# Shaping a nanobody against a Myxococcaceae response regulatory domain

The target is a response regulatory domain-containing protein from Myxococcaceae.

Target sequence: MGKRPTVLVLNGSEDLIEALEELLSEVGFQTKGARVQDIARGPLDFTTLVKETHPAVIVYDISVPFDLSWATFQKLAASPAAAGIPFVLTTTNREGAKEYTGPDVIELLLKPYDIDQFTRAVSLAARQGAGGAAVR

Starting nanobody, numbered sequentially rather than by an antibody scheme: DVQLVESGGGLVQAGGSLGLSCAASGTNFLVVKRGWYRQAPGKQREMVATSRKKNRLNYADSAKGRFTISRDNAKNTVYLQMNSLKPEDTAVYYCNYRIYSLDGTSSDYWGQGTQVTVSS

A model of the two together, with the target as the first chain:
């Protein structure tokens, strides 16, 4: 039984993960955060993480080095476990942003973004993804 | 731009209580950590209490059992309730916010400090 939709927050910064989790929880989401380096080069298996959390949306930050971060995103988005799960991307890379697209990428937010813009993008993506969000 | 304003300091007698508050102003930033630090004359600034996301509180040994950190997220305000005050608690108390601005930078912001004086 799904109560509140879950947002999976993937970022390189533990502090930012915690701040985003607090923000998203206050607007009605369950959250799970993970550092990208723990998935890409460490002990976290992405497939297991997704299957255990059943996220309605995955938030992924494209950070320096941008080409490596983008390549990592492409691997995760191509995983069968992520099939049908929308992604919301964030980045400071204005020059590369036009190339940050994909079938599951619902929204790309250039930093700096408005907190309300971020929460609306995540809410919209969650409604399009796994469904079942408790929203009027 | 973020500004922090402490209030609530003053003079109290030993055994007394005092409540400090620190309001953060500004828009469009995420708070990672809120804290209280103090600095007595001739000493280094030291942590008193910190608060991270829900229920992750940390206290200096000198504050445990006597001081309580709390916060009101709607007002973006952090509080320090200080009970059973001792002369050695005399110091300038500073609030600290660690903030991520949405341009992706993380910074520590400090208030101007508020004097707490505990008389014998």
């Amino acid at each position: 039984m799904g109560k509140r939709p879950t947002v999976l927050v993937l970022n390189g910064s533990e502090d930012l993960i915690e701040a985003l989790e607090e923000l998203l929880s206050e607007v009605g989401f369950q959250t799970k955060g993970a550092r990208v380096q723990d998935i890409a080069r460490g002990p976290l298996d992405f497939t297991t993480l997704v299957k255990e959390t059943h996220p309605a949306v995955i938030v992924y930050d494209i950070s320096v080095p941008f080409d490596l971060s983008w390549a990592t995103f492409q691997k995760l988005a191509a995983s069968p476990a992520a099939a049908g799960i929308p992604f919301v991307l964030t980045t400071t890379n204005r020059e590369g942003a036009k190339e940050y697209t994909g079938p599951d990428v619902i929204e790309l937010l250039l930093k700096p973004y408005d907190i309300d813009q971020f929460t609306r993008a995540v809410s919209l993506a969650a409604r399009q993804g796994a469904g079942g969000a408790a929203v009027r | 731009d973020v500004q922090l304003v402490e209030s609530g300091g003053g003079l109290v007698q030993a055994g007394g209580s005092l409540g400090l508050s620190c309001a953060a102003s500004g828009t469009n930033f995420l708070v990672v950590k809120r804290g209280w630090y103090r600095q007595a004359p001739g000493k280094q600034r030291e942590m008193v209490a910190t608060s991270r996301k829900k229920n992750r509180l940390n206290y200096a040994d000198s504050a445990k059992g006597r001081f309580t950190i709390s916060r009101d997220n709607a007002k973006n305000t952090v509080y320090l309730q200080m009970n059973s005050l001792k002369p050695e608690d005399t110091a300038v108390y500073y609030c600290n916010y660690r903030i991520y601005s949405l341009d992706g930078t993380s910074s520590d912001y400090w208030g101007q400090g508020t004097q707490v004086t505990v008389s014998s």

Every structure and binding verdict here comes from computation, with no experimental measurement behind it.

## CDR1 and CDR2 against the target's helices

Q: Is the L30K design predicted to be better than the starting nanobody, worse, or tied?

A: Far worse. In the parent, L30 of CDR1 rests against the target's A19, L20, L23 and I115, all hydrophobic helix residues. With lysine there, the binder finds no reliable placement, probably because this patch offers nothing to compensate a buried charge.

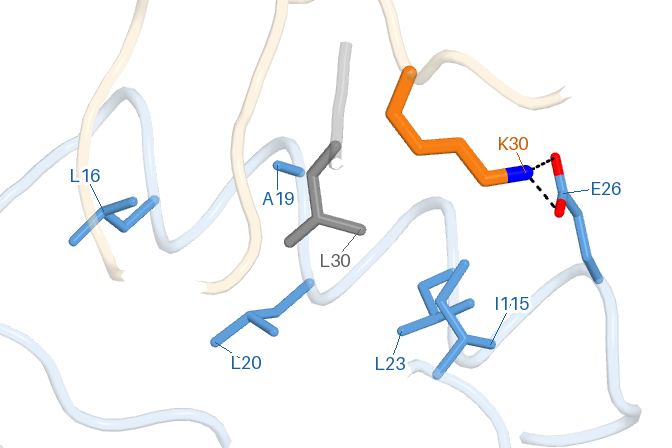
L30K near target A19, L20, L23 and I115, with the old side chain gray, the new one orange and target residues blue. These views use one predicted model apiece and draw its polar contacts as dashes; the text goes by what most predictions agree on, which may be fewer bonds.

Q: Following R52S, how does the binder compare with the parent?

A: It is predicted to bind worse. R52 in CDR2 forms salt bridges with target D15 and E18. Serine is short and neutral, so it likely cannot replace them, though its modelled complex is too uncertain to show contacts.

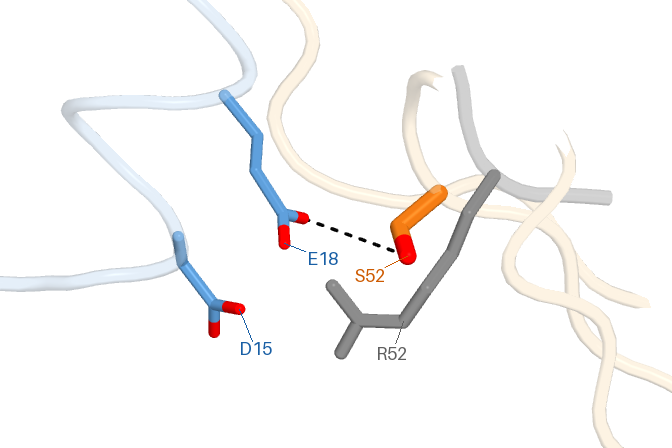
R52S beside target D15 and E18.

Q: Does K53Y enhance predicted affinity over the parent?

A: Yes, and this design becomes the parent. The lysine lay against target E18 and paired with E21; the tyrosine lies along E21, E22 and S25. Covering the helix with a broad ring may be worth more than that charge pair. The gain comes even though binder R98 loses its salt bridge to target D15, and binder D103 its contact with target P112.

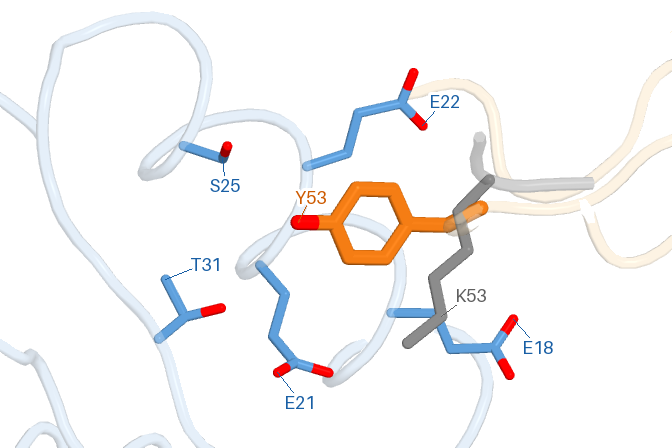
K53Y with target E18, E21, E22 and S25.

## CDR3 and the target's loop

Q: Does modelled binding survive R98Y+L102F intact?

A: Yes, and it improves, so both changes carry forward. Binder position 98 only grazes target D15 before and after, while F102 keeps the leucine's contacts with target Y113, D114 and I115. The larger ring may fill that site better, but neither change is tested alone, so neither can take the credit.

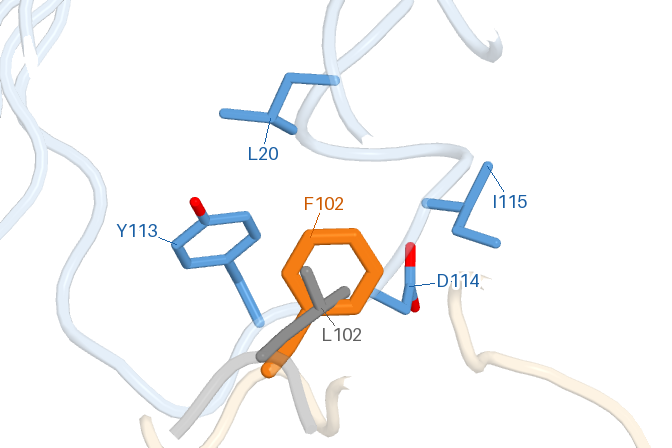
L102F with target L20, Y113, D114 and I115.

## Along the acidic helix

Q: Better, worse or tied: what is the prediction for Y53R?

A: Far worse. The parent's tyrosine touches target E18, E21 and E22. Arginine keeps the latter two, adds a salt bridge to E21, and hydrogen bonds to S25 and the E21 backbone. These contacts do not explain the drop, although a flexible, well-hydrated side chain may pay heavily to make them.

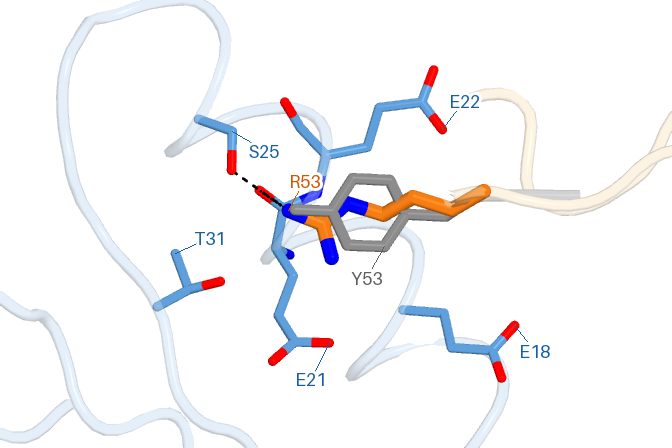
Y53R against target E18, E21, E22 and S25.

Q: How does the binder compare with the parent after R34A?

A: It is expected to bind worse. Binder R34 only brushes target E22, and alanine has no lasting contact, while binder F102 picks up target F118. The arginine may help through longer-range attraction to the acidic helix, or by supporting the binder's own loops.

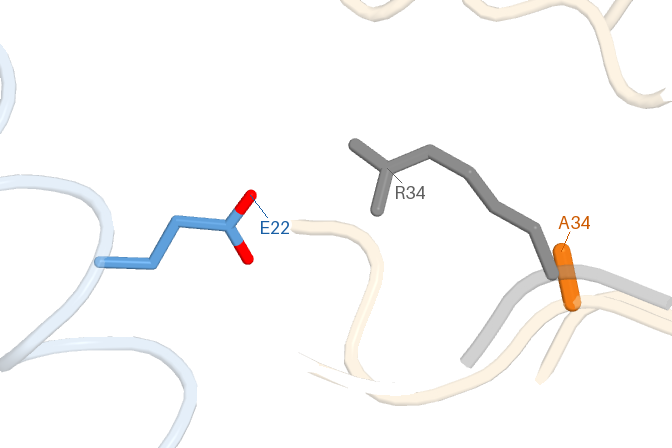
R34A near target E22.

## Where the target's loop meets a helix

Q: Does N28I+L30M show higher computed affinity than the parent?

A: No, it is greatly diminished, and no dependable complex emerges. In the parent, N28 touches target D114 and hydrogen bonds to the I115 backbone, while binder L30 occupies the hydrophobic patch. An isoleucine side chain cannot make that bond, and methionine is more flexible than leucine. Either change, or both, could be responsible.

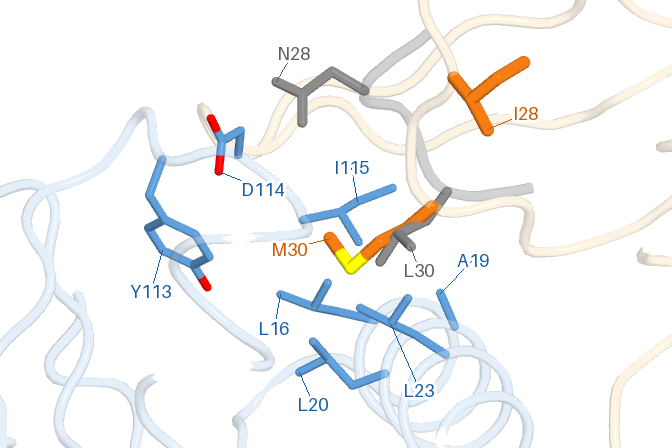
N28I+L30M among target A19, L20, L23, D114 and I115.

Q: Does predicted binding hold up under N28L?

A: No, it weakens sharply. Leucine still touches target D114 but loses the hydrogen bond to the I115 backbone. New contacts from binder N73 to target E26 and binder F102 to target P112 do not compensate. Since leucine is close to asparagine in size, the missing amide is the likely cause.

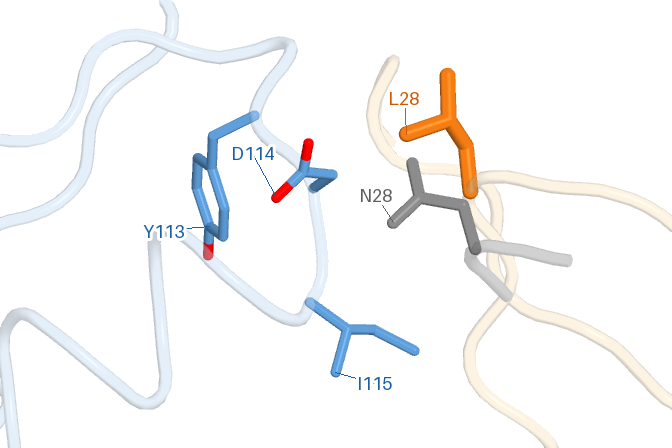
N28L beside target Y113, D114 and I115.

Q: Which predicted verdict fits N28Y: better, worse or tie?

A: Worse, by a wide margin. Again the contact with target D114 stays and the bond to the I115 backbone goes. Tyrosine can form hydrogen bonds, but its hydroxyl presumably sits too far out to stand in for a short amide.

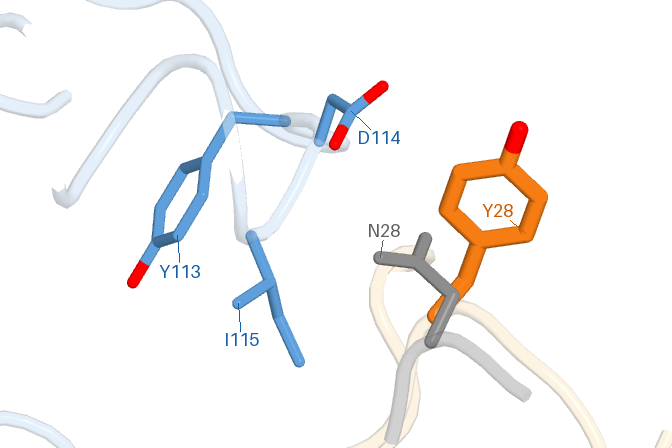
N28Y beside target Y113, D114 and I115.

Q: Following F102Y, how does modelled binding compare with the parent's?

A: It is far worse. Phenylalanine lies against target Y113, D114 and I115, whereas tyrosine shifts to K111 and P112. Binder N28 now leans on target I115 but loses its backbone hydrogen bond there. The added hydroxyl may be hard to bury, displacing the ring and disturbing neighbouring contacts.

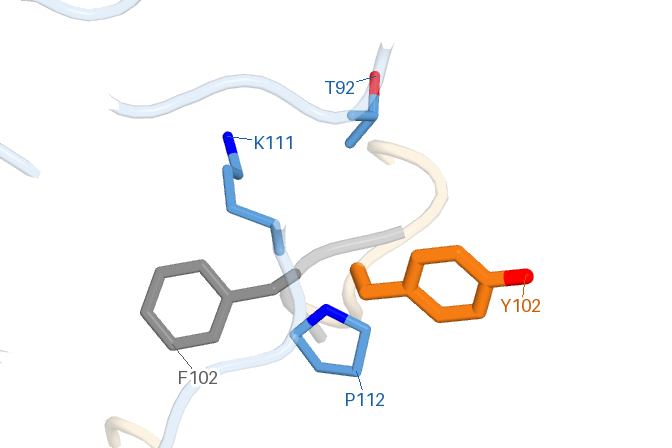
F102Y near target T92, K111 and P112, with the old binder laid onto the new pose.

## Around target D15, L16 and the neighbouring loop

Q: Is affinity predicted to rise with V32A?

A: No, it falls. Both side chains touch target D15, and binder Y53 even gains a hydrogen bond to the target's E21 backbone. The contacts leave the loss unexplained; alanine may simply fill the space less well.

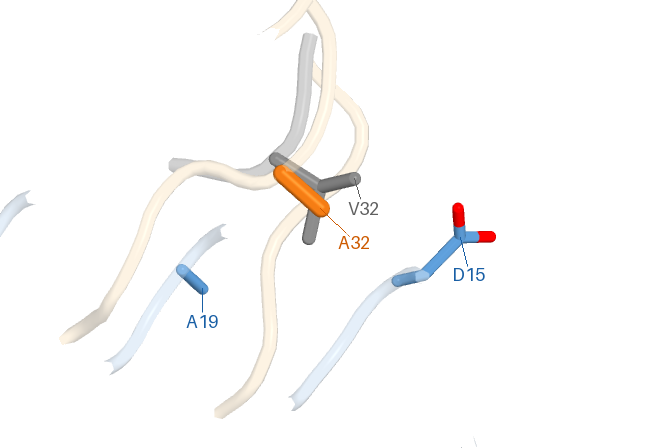
V32A with target D15 and A19.

Q: Does computed binding come through R52Y+Y100D intact?

A: No, it weakens greatly. Binder Y52 touches target D15 but gives up the arginine's salt bridges to D15 and E18. Binder D100 still meets target L16, yet brings negative charge toward an acidic surface. Nearby contacts rearrange, with binder K54 and R56 gaining salt bridges to target E21 and D15, respectively. Both changes plausibly worsen the charge match, and their effects cannot be separated.

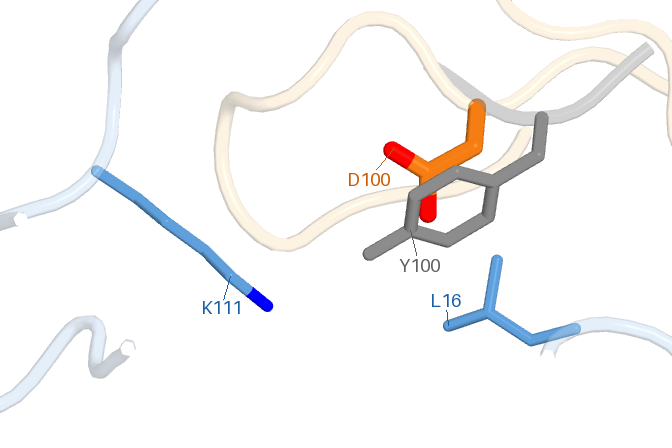
Y100D with target L16 and K111.

Q: Is Y100F predicted to be better, worse or a tie?

A: About a tie, so the parent stays. Either ring rests on target L16, suggesting that the hydroxyl contributes little here.

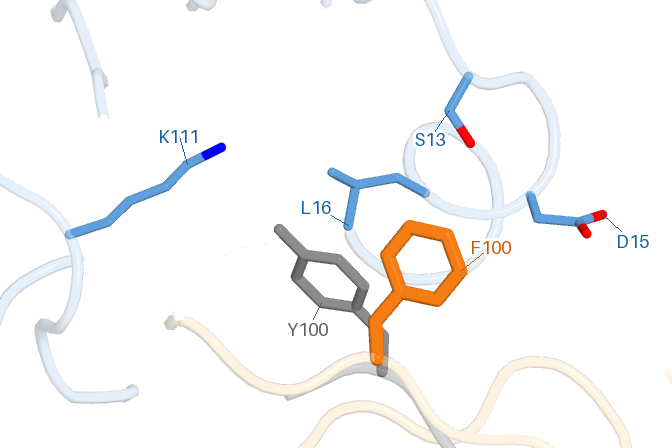
Y100F among target S13, D15, L16 and K111.

Q: After F102S, how does the binder stand against the parent?

A: It is predicted to bind far worse. The ring's contacts with target Y113, D114 and I115 vanish, and serine reaches only P112. Binder N28 also loses its hold on target D114 and the I115 backbone. Together with F102Y, this suggests that a large nonpolar side chain here helps keep CDR1 seated too.

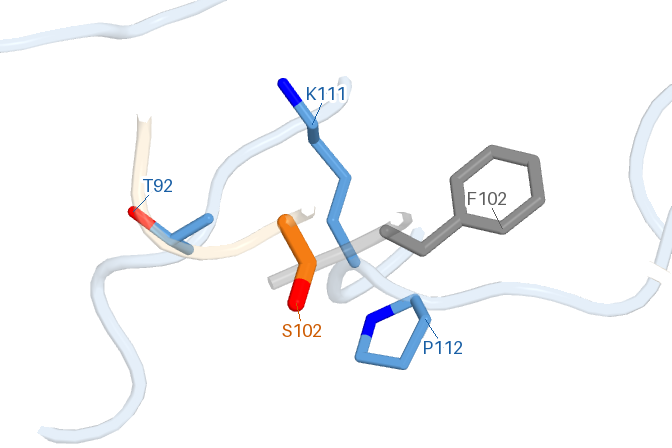
F102S near target T92, K111 and P112, with the old binder superimposed on the new pose.

Q: Does Y100V show enhanced predicted affinity?

A: Yes, and it becomes the parent. Tyrosine touched target L16, while valine touches both D15 and L16. The binder's G104 backbone gains a hydrogen bond to target S13, and binder S106 gains one to target D15. The compact side chain may let CDR3 settle closer, outweighing the lost contact between binder L30 and target L23 and the lost salt bridge between binder R52 and target D15.

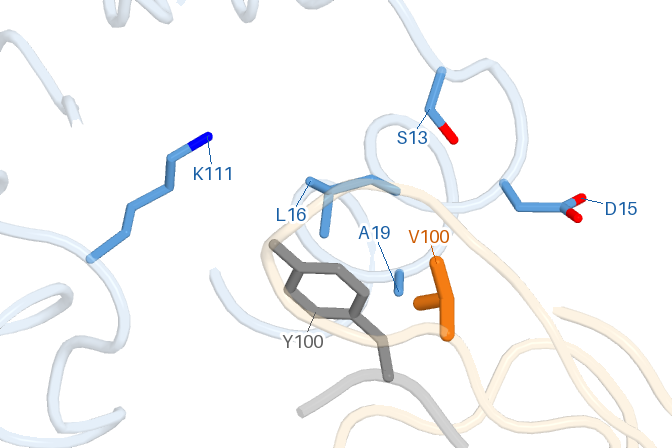
Y100V among target S13, D15, L16 and A19.

## CDR2 and CDR3 along the acidic helix

Q: Is binding expected to survive Y53H+V100M intact?

A: No, it weakens greatly. Histidine keeps the tyrosine's contacts with target E18, E21 and E22 but misses S25, and methionine, like valine, meets target D15 and L16. Some contacts return elsewhere, but binder N28, N73 and G104 lose hydrogen bonds to target Y113, E22 and S13, respectively. The interface seems to shift broadly, and neither change can be singled out.

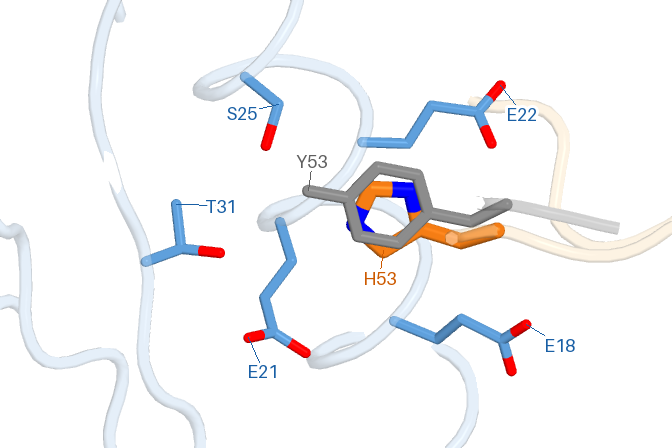
Y53H against target E18, E21, E22 and S25.

Q: Better, worse or tied: where do the predictions put Y98N?

A: Better, and the change is kept. Both side chains only skim target D15, but binder R52 regains its salt bridge to that residue. The smaller asparagine may leave room for this pairing, which would make the benefit indirect.

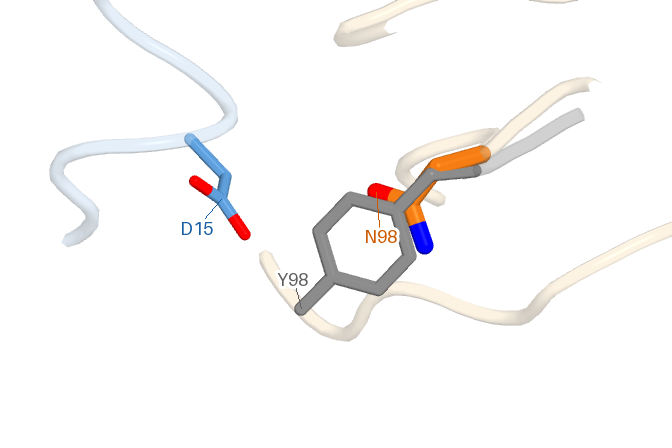
Y98N near target D15.

## The whole interface

The best design carries K53Y+R98N+Y100V+L102F relative to the start. It is predicted to bind far better, with a confidently modelled interface.

Final sequence: DVQLVESGGGLVQAGGSLGLSCAASGTNFLVVKRGWYRQAPGKQREMVATSRYKNRLNYADSAKGRFTISRDNAKNTVYLQMNSLKPEDTAVYYCNYNIVSFDGTSSDYWGQGTQVTVSS

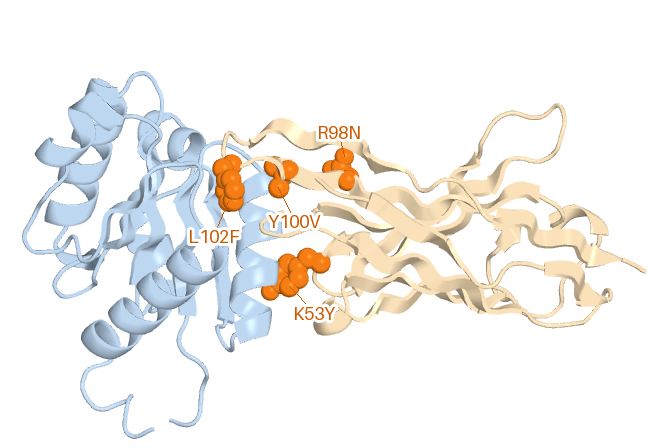
The final complex, with the target pale blue, the binder pale orange and side chains that differ from the start as orange spheres.

Around the target's K111 to I115 stretch and the adjoining hydrophobic patch, the predictions favor a close chemical match. The binder does best with asparagine at 28 to hydrogen bond to the target backbone, leucine at 30, and a large nonpolar residue such as phenylalanine at 102.

Along the acidic helix, they favor keeping binder R34 and R52. Binder R56, R71 and N73 also make polar contacts there, though they go untested. Positive charge does not help everywhere: at binder position 53, tyrosine beats both lysine and arginine. Near target D15 and L16, the preferred binder residues are valine at 32 and 100 and asparagine at 98.

The predictions argue against losing the amide at binder position 28, putting lysine at 30, trimming 32, 34 or 52, or introducing a hydroxyl at 102.